The starting design is a nanobody that sits against the C-terminal end of a DUF1801 domain-containing protein from Chitinophaga and reaches across to a neighbouring helix. All structures and outcomes here are computed predictions, and none has been tested by experiment.

Target sequence: MANKIDEFVTKLKHPLKAEIEEAIKIIRGASNDLDEDVKWGGPSFDYKEPMATMNPRITDYVVFIFHKGELIKDKSGLLEPAPKGKAYLKLHSMKEIKDNKMNIQNIVKTWIKIMNA

Starting nanobody: DVQLQASGGGSVQAGGSLRLSCVASQNVLEFEFMGWYRQVPGSQRERVALIVDGHTLIAGSVEGRFTISRDNAKNSIYLQMNNLKPEDSAVYYCRASSDDDYWGQGTQVTVSS

The two are predicted to dock like this:
Amino acid sequence: MANKIDEFVTKLKHPLKAEIEEAIKIIRGASNDLDEDVKWGGPSFDYKEPMATMNPRITDYVVFIFHKGELIKDKSGLLEPAPKGKAYLKLHSMKEIKDNKMNIQNIVKTWIKIMNA
Amino acid sequence: DVQLQASGGGSVQAGGSLRLSCVASQNVLEFEFMGWYRQVPGSQRERVALIVDGHTLIAGSVEGRFTISRDNAKNSIYLQMNNLKPEDSAVYYCRASSDDDYWGQGTQVTVSS
Repeated sequence: MANKIDEFVTKLKHPLKAEIEEAIKIIRGASNDLDEDVKWGGPSFDYKEPMATMNPRITDYVVFIFHKGELIKDKSGLLEPAPKGKAYLKLHSMKEIKDNKMNIQNIVKTWIKIMNA
Repeated sequence: DVQLQASGGGSVQAGGSLRLSCVASQNVLEFEFMGWYRQVPGSQRERVALIVDGHTLIAGSVEGRFTISRDNAKNSIYLQMNNLKPEDSAVYYCRASSDDDYWGQGTQVTVSS
């Protein structure tokens, strides 16, 4: 396997594995220019700088930590402010993930716009 | 028409400090973002610092040494440059962006050994 996120997720034991796979697919679908890696023990997405990392140790929901999420103006309200300029994207079900596909992709596209400024 | 007036450049010795100022002719809250960029001859213009919706982004090459700030009452942004190094020598430009892009004239910063 050439992709580190796919290798990590293949081995992952998580009650929300299907939800994690769908969320990753949605994030990938926002742009062909994201760099993918496994950092800090989780799937990580970068564009010019680190964008988001999934925390696989949380089992009640799927969570992506946006490392500089305060920079992302998000009209959907999905991003929850967190300490030190971070933000959380918390996704509690497959229905929530699929219903918010466009909103998740807009968050990613906004990060790319800021990084290209 | 938006005007940006940059000032505060000059010559300093390595380890010194400078503060750049950029005054906008309109309310700075109307811009999506503002920032500082620099360019040396023969190189691409490099983003140094950005303010987006009140939050700041600092280039890794100057993190810990440079700080960007905004004074809404004075319609200004600033770049505080500490512990300056010769590689910081460049023309520094302020930028304000919304639907249109606006650039200041540039101010020369020269850091000698």

Residues are numbered sequentially along each chain, not by an antibody scheme. The binder's F33 (CDR1), Y37 (framework) and L50 (CDR2) gather around the target's last residue, A117, while framework R47 hydrogen-bonds to the backbone of target M115 and A117. In CDR1, E32 forms a salt bridge with target K113. In CDR2, V52 rests on target I114, L57 lies against target L71, and H55 leans on and hydrogen-bonds to target E70.

Each variant is built on the current lead, the best design up to that point.

## Position 98

Q: What does S98→G do in the binder's CDR3?

A: The swap is predicted to be beneficial and is carried forward. Neither serine nor glycine keeps a contact with the target here, but binder F33 gains packing against target K113 and I114. Glycine allows more backbone conformations, so it may help indirectly by letting the loops settle differently.

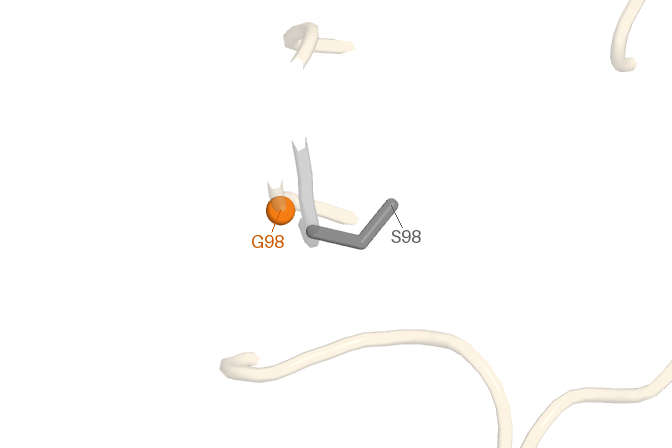
S98→G, with the old side chain gray and the new one orange; target residues, blue in close-ups, are too distant to appear here. These views use one predicted model apiece and draw its polar contacts as dashes; some don't hold up in repeat predictions, and the text doesn't count them.

## Position 57

Q: How does the binder respond to L57→H in CDR2?

A: This variant is predicted to be strongly deleterious and is dropped. Leucine lies against target K68 and L71, whereas with histidine the binder cannot be placed reliably. A polar ring is probably a poor partner for L71 and the hydrocarbon stem of K68.

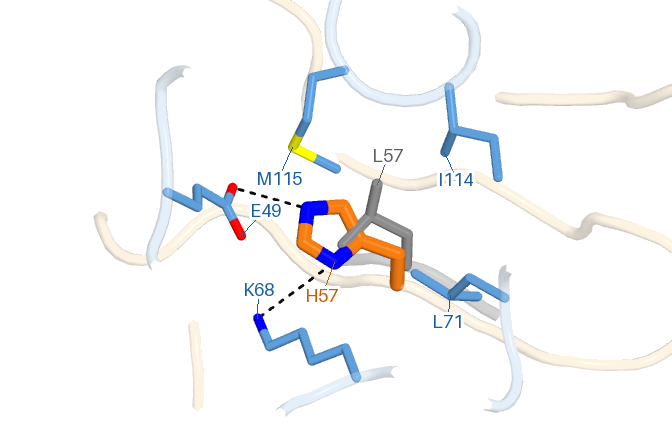
L57→H with target E49, K68, L71, I114 and M115.

## Positions 33, 50 and 57

Q: What if F33→R in CDR1 comes with L50→Y and L57→G in CDR2?

A: The prediction is strongly deleterious, so the current lead stands. In the lead, F33 covers target K113, I114 and A117, L50 grazes I114 and A117, and L57 meets K68 and L71. The variant has no dependable pose. Lost hydrophobic packing is a plausible cause, though no swap can be singled out.

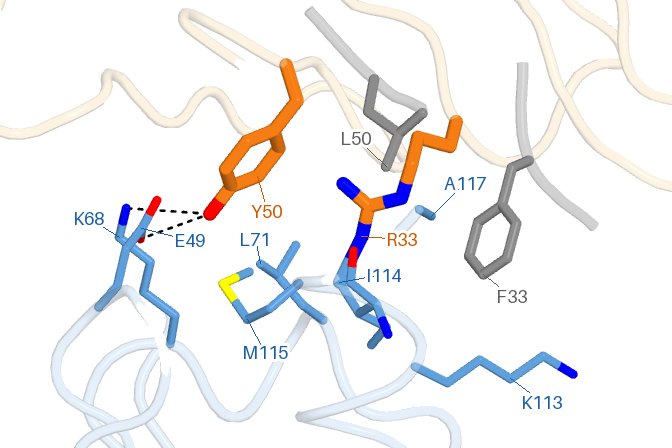
F33→R and L50→Y with target residues including K113, I114 and A117.

## Position 52

Q: Does V52→I in CDR2 make a difference?

A: It is predicted to be roughly neutral, and valine stays. Both side chains are branched and hydrophobic, and both rest on target I114, which may explain the tolerance. Binder F33 loses its packing against target K113 and I114, with no evident net cost.

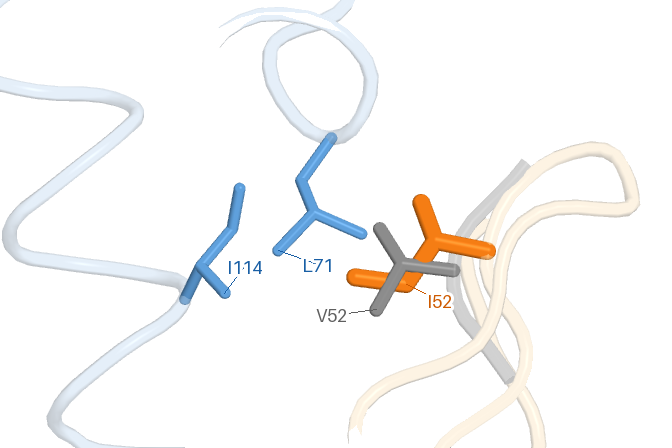
V52→I beside target L71 and I114.

## Positions 34 and 53

Q: What comes of pairing M34→L in CDR1 with D53→G in CDR2?

A: The pair is predicted to be beneficial and enters the current lead. Position 34 has no lasting target contact before or after, and glycine gives up the aspartate's faint touch on target K73. Meanwhile, binder L50 settles against target A117. A small adjustment of the loops could be responsible, arising from either swap or both.

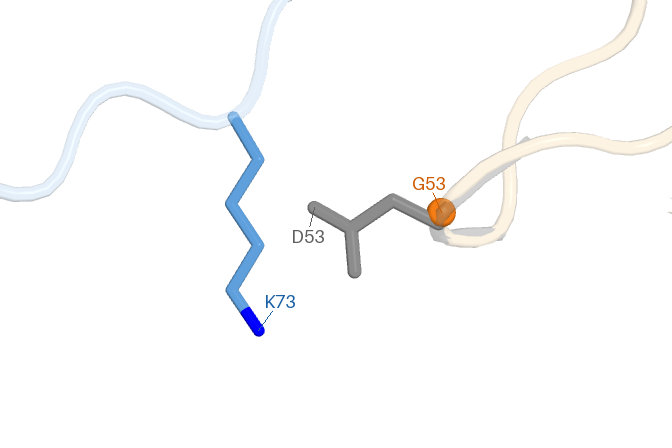
D53→G near target K73.

## Positions 52 and 95

Q: How do V52→F in CDR2 and R95→Y in CDR3 fare together?

A: They are predicted to be strongly deleterious, and neither is kept. In the current lead, V52 nestles against target L71 and I114, and R95 just reaches target A117. After the swaps, the binder's placement is uncertain. Phenylalanine may be too bulky for the valine's space, but losing the arginine could also matter.

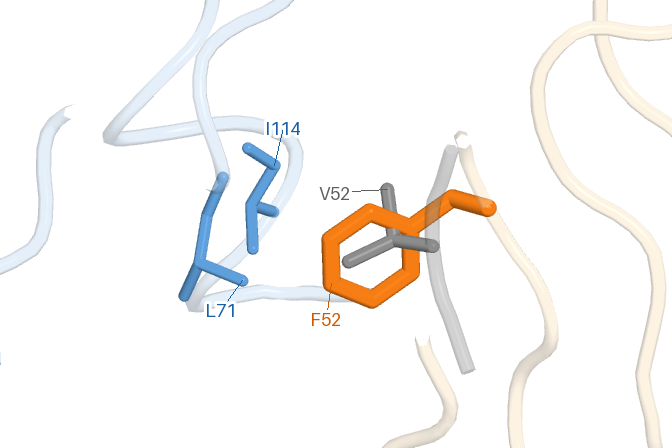
V52→F with target L71 and I114.

## Positions 56 and 95

Q: What happens with T56→K in CDR2 and R95→H in CDR3?

A: A strongly deleterious effect is predicted, and the variant is set aside. T56 only brushes target L71, as R95 does target A117, yet replacing them leaves no reliable pose. Such light contacts do not explain the result. Both variants that replace R95 fare badly, hinting at a structural role, but each carries another swap.

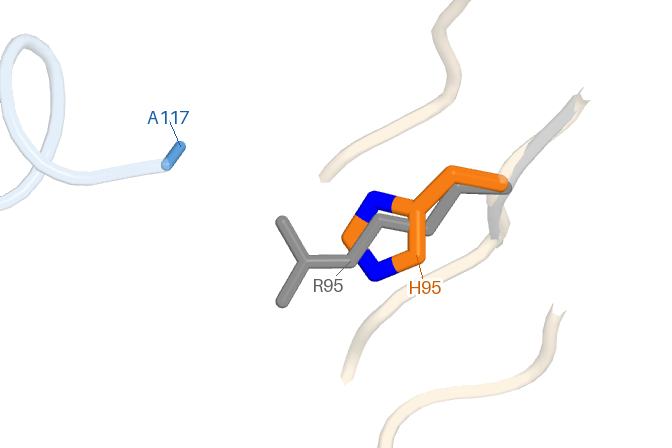
R95→H near target A117, with the variant laid onto the earlier design's pose.

## Positions 29, 54 and 55

Q: What is the effect of L29→S in CDR1 with G54→D and H55→S in CDR2?

A: Together they are predicted to be beneficial, and all are carried forward. S55 still rests on target E70, but trades the histidine's hydrogen bond to E70 for one to target K73. D54 brings a negative charge into light contact with that lysine, where glycine has no regular contact. Position 29 stays off the interface. Better polar pairing with K73 may account for the gain, although the swaps are not tested separately.

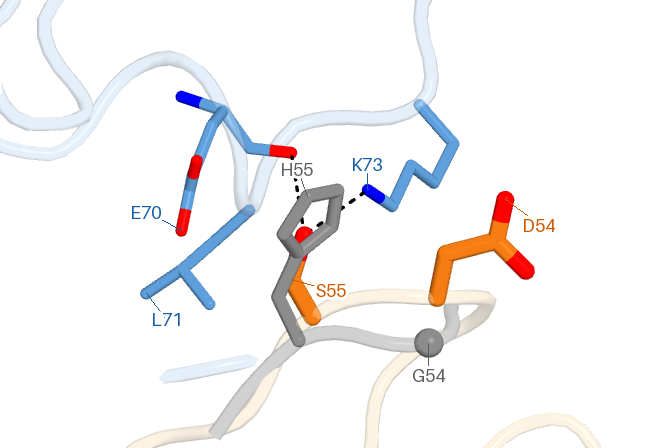
H55→S and G54→D with target E70, L71 and K73.

## Positions 55 and 101

Q: Where do S55→G in CDR2 and D101→S in CDR3 leave the design?

A: The variant is predicted to be about neutral and is not adopted. Glycine loses the serine's packing on target E70 and its hydrogen bond to K73, and only skims target L71. Position 101 holds no target contact in either form. The S55 contacts therefore appear dispensable.

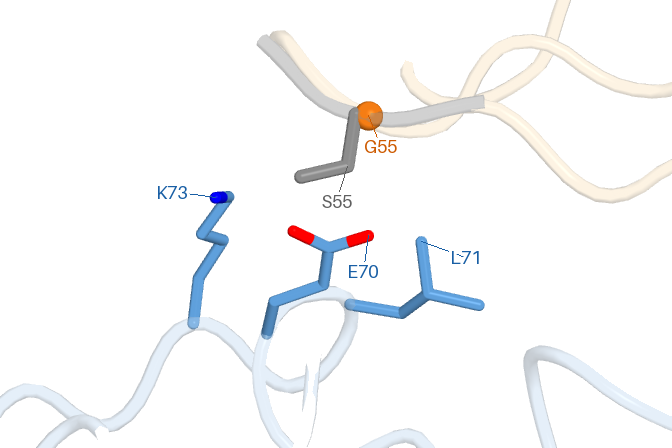
S55→G with target E70, L71 and K73.

## Positions 33, 50 and 53

Q: What follows from F33→M in CDR1 plus L50→F and G53→N in CDR2?

A: This combination is predicted to be strongly deleterious and is discarded. In the current lead, F33 spans target K113, I114 and A117, L50 presses on A117, and G53 lies at the edge of target K73. The variant finds no trustworthy placement. Positions 33 and 50 remain hydrophobic, so their shape may matter too, though N53 could instead be disturbing the loop.

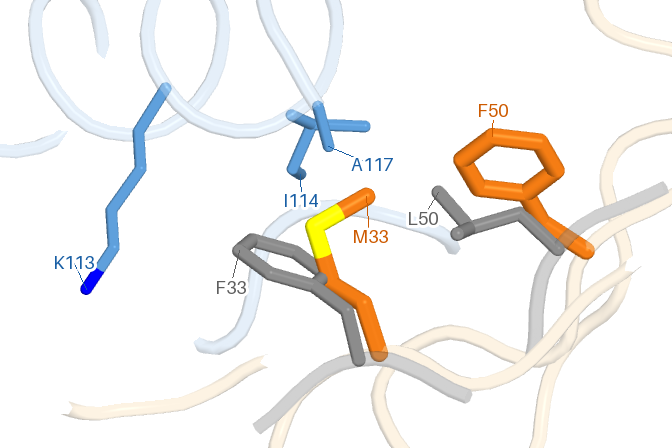
F33→M and L50→F with target K113, I114 and A117.

## Positions 53, 55 and 100

Q: How do G53→E and S55→K in CDR2 work out alongside D100→N in CDR3?

A: The predicted effect is close to neutral, leaving the current lead in place. K55 keeps the packing on target E70 and forms a salt bridge with it, while the serine's hydrogen bond to target K73 disappears. E53, like glycine, hardly reaches K73, and position 100 stays out of contact. One polar interaction may simply substitute for another.

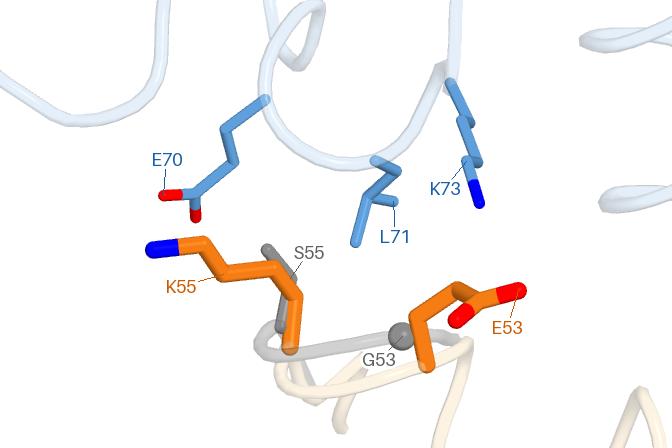
S55→K and G53→E with target E70, L71 and K73.

## Positions 30 and 97

Q: What about E30→Q in CDR1 with S97→I in CDR3?

A: This variant is predicted to be beneficial and becomes the current lead. Neither residue at position 30 engages the target, but I97, unlike serine, lightly touches target A117. Elsewhere, binder V52 picks up packing on target L71, and S55 gains a hydrogen bond to target E70. Extra hydrophobic surface near A117 might improve the seating, though Q30 may contribute too.

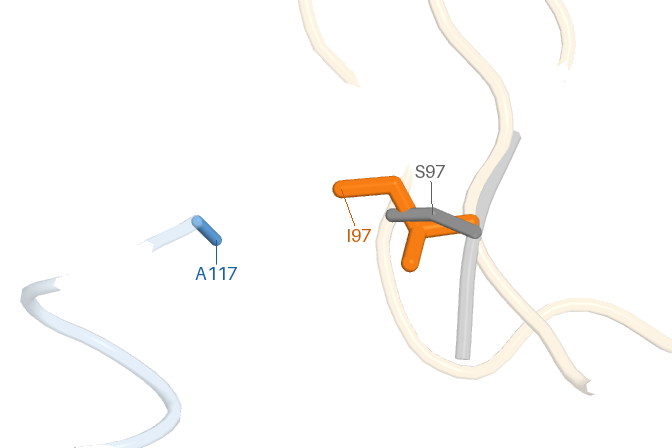
S97→I near target A117.

## Positions 52 and 57

Q: How does the design take V52→M and L57→I, both in CDR2?

A: The swaps are predicted to be strongly deleterious and are not retained. M52 still meets target L71 and I114, and I57 still meets L71. However, binder R47 loses its hydrogen bond to the target's M115 backbone, and S55 loses both its hydrogen bond and its packing with target E70. The new shapes may shift the binder enough to break contacts elsewhere.

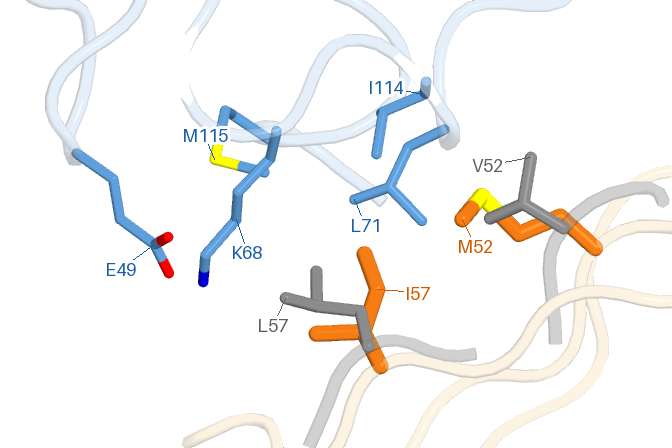
L57→I and V52→M with target E49, K68, L71, I114 and M115.

## Position 100

Q: What does D100→N in CDR3 do by itself?

A: It is predicted to be essentially neutral, so aspartate remains. Neither the acid nor its amide keeps hold of the target, which suggests that this charge matters little to the interface.

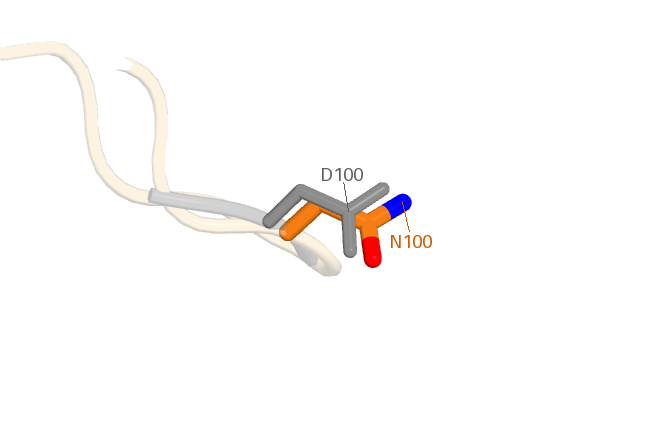
D100→N, with no target residue near enough to be drawn.

## Positions 28 and 55

Q: What results from V28→I in CDR1 and S55→H in CDR2?

A: The prediction is roughly neutral, and the current lead is unchanged. Histidine preserves the packing and hydrogen bond with target E70, loses the bond to K73 and adds packing on target L71. Position 28 makes no sustained contact either way. Serine and histidine seem about equally suitable, a reason not to credit the earlier gain to H55→S alone.

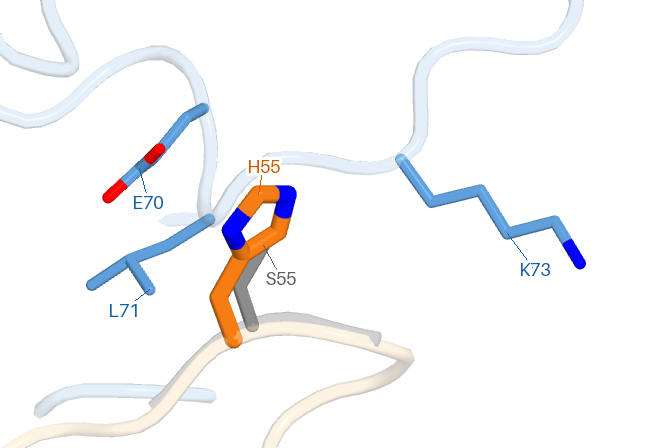
S55→H with target E70, L71 and K73.

## Position 32

Q: How does E32→K in CDR1 turn out?

A: The swap is predicted to be deleterious, and glutamate is kept. E32 lies against target K113 and forms a salt bridge with it, whereas K32 puts a positive charge beside that lysine. Replacing attraction with repulsion is the likely cause.

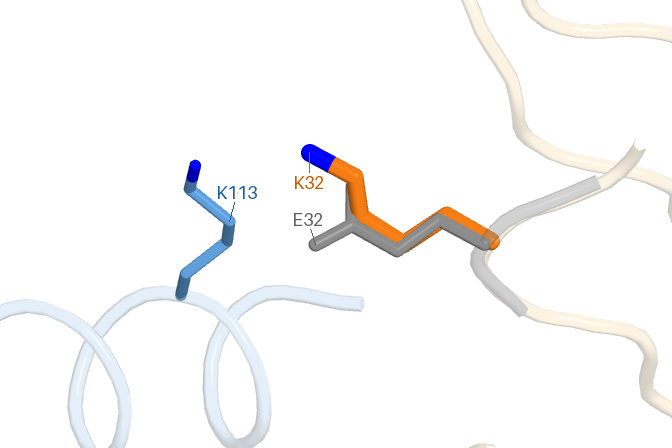
E32→K beside target K113.

## The resulting design

The best design overall carries L29→S, E30→Q, M34→L, D53→G, G54→D, H55→S, S97→I and S98→G. Together these swaps are predicted to be strongly beneficial relative to the start, and the interface is modelled with confidence.

Final nanobody: DVQLQASGGGSVQAGGSLRLSCVASQNVSQFEFLGWYRQVPGSQRERVALIVGDSTLIAGSVEGRFTISRDNAKNSIYLQMNNLKPEDSAVYYCRAIGDDDYWGQGTQVTVSS

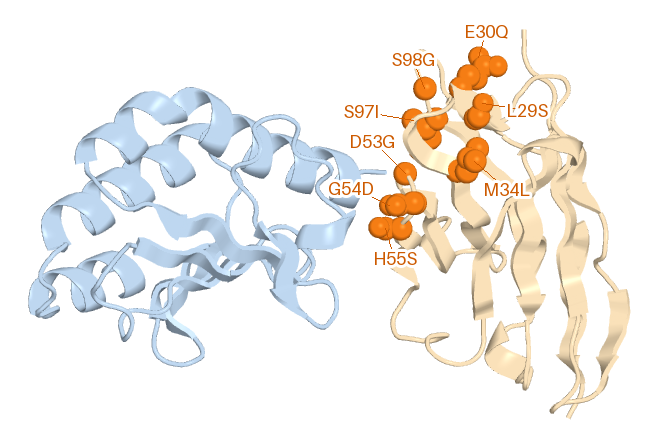
The whole final complex, with the target pale blue, the binder pale orange and the side chains that differ from the start as orange spheres.

## What this target wants

The predictions favor a closely fitted hydrophobic surface. Binder F33 lays an aromatic ring over target K113, I114 and A117, with Y37 and L50 also surrounding A117. A compact, branched side chain at binder position 52, valine or isoleucine, suits target I114, and leucine at 57 suits target L71. Binder R47 holds the backbone of target M115 and A117, although neither it nor Y37 is tested by a swap.

Around this patch, the predictions favor acids facing the target's lysines. Binder E32 pairs with K113, and in the final design D54 forms a salt bridge with K73, though only E32 is tested alone. Binder S55 hydrogen-bonds to target E70 and K73, but variants with histidine, lysine or glycine there do about as well. Glycine at binder position 98 appears to help indirectly, while G53 and I97 are favored only as parts of combinations.

The clearest things to avoid in the binder are a positive charge at 32 and histidine at 57. Combinations that replace F33 and L50, put phenylalanine or methionine at 52, or replace R95 are also strongly disfavored, with individual blame unresolved. Even the conservative pairing of M52 with I57 fares badly, suggesting that predicted binding to this target depends on side-chain shape as well as hydrophobicity.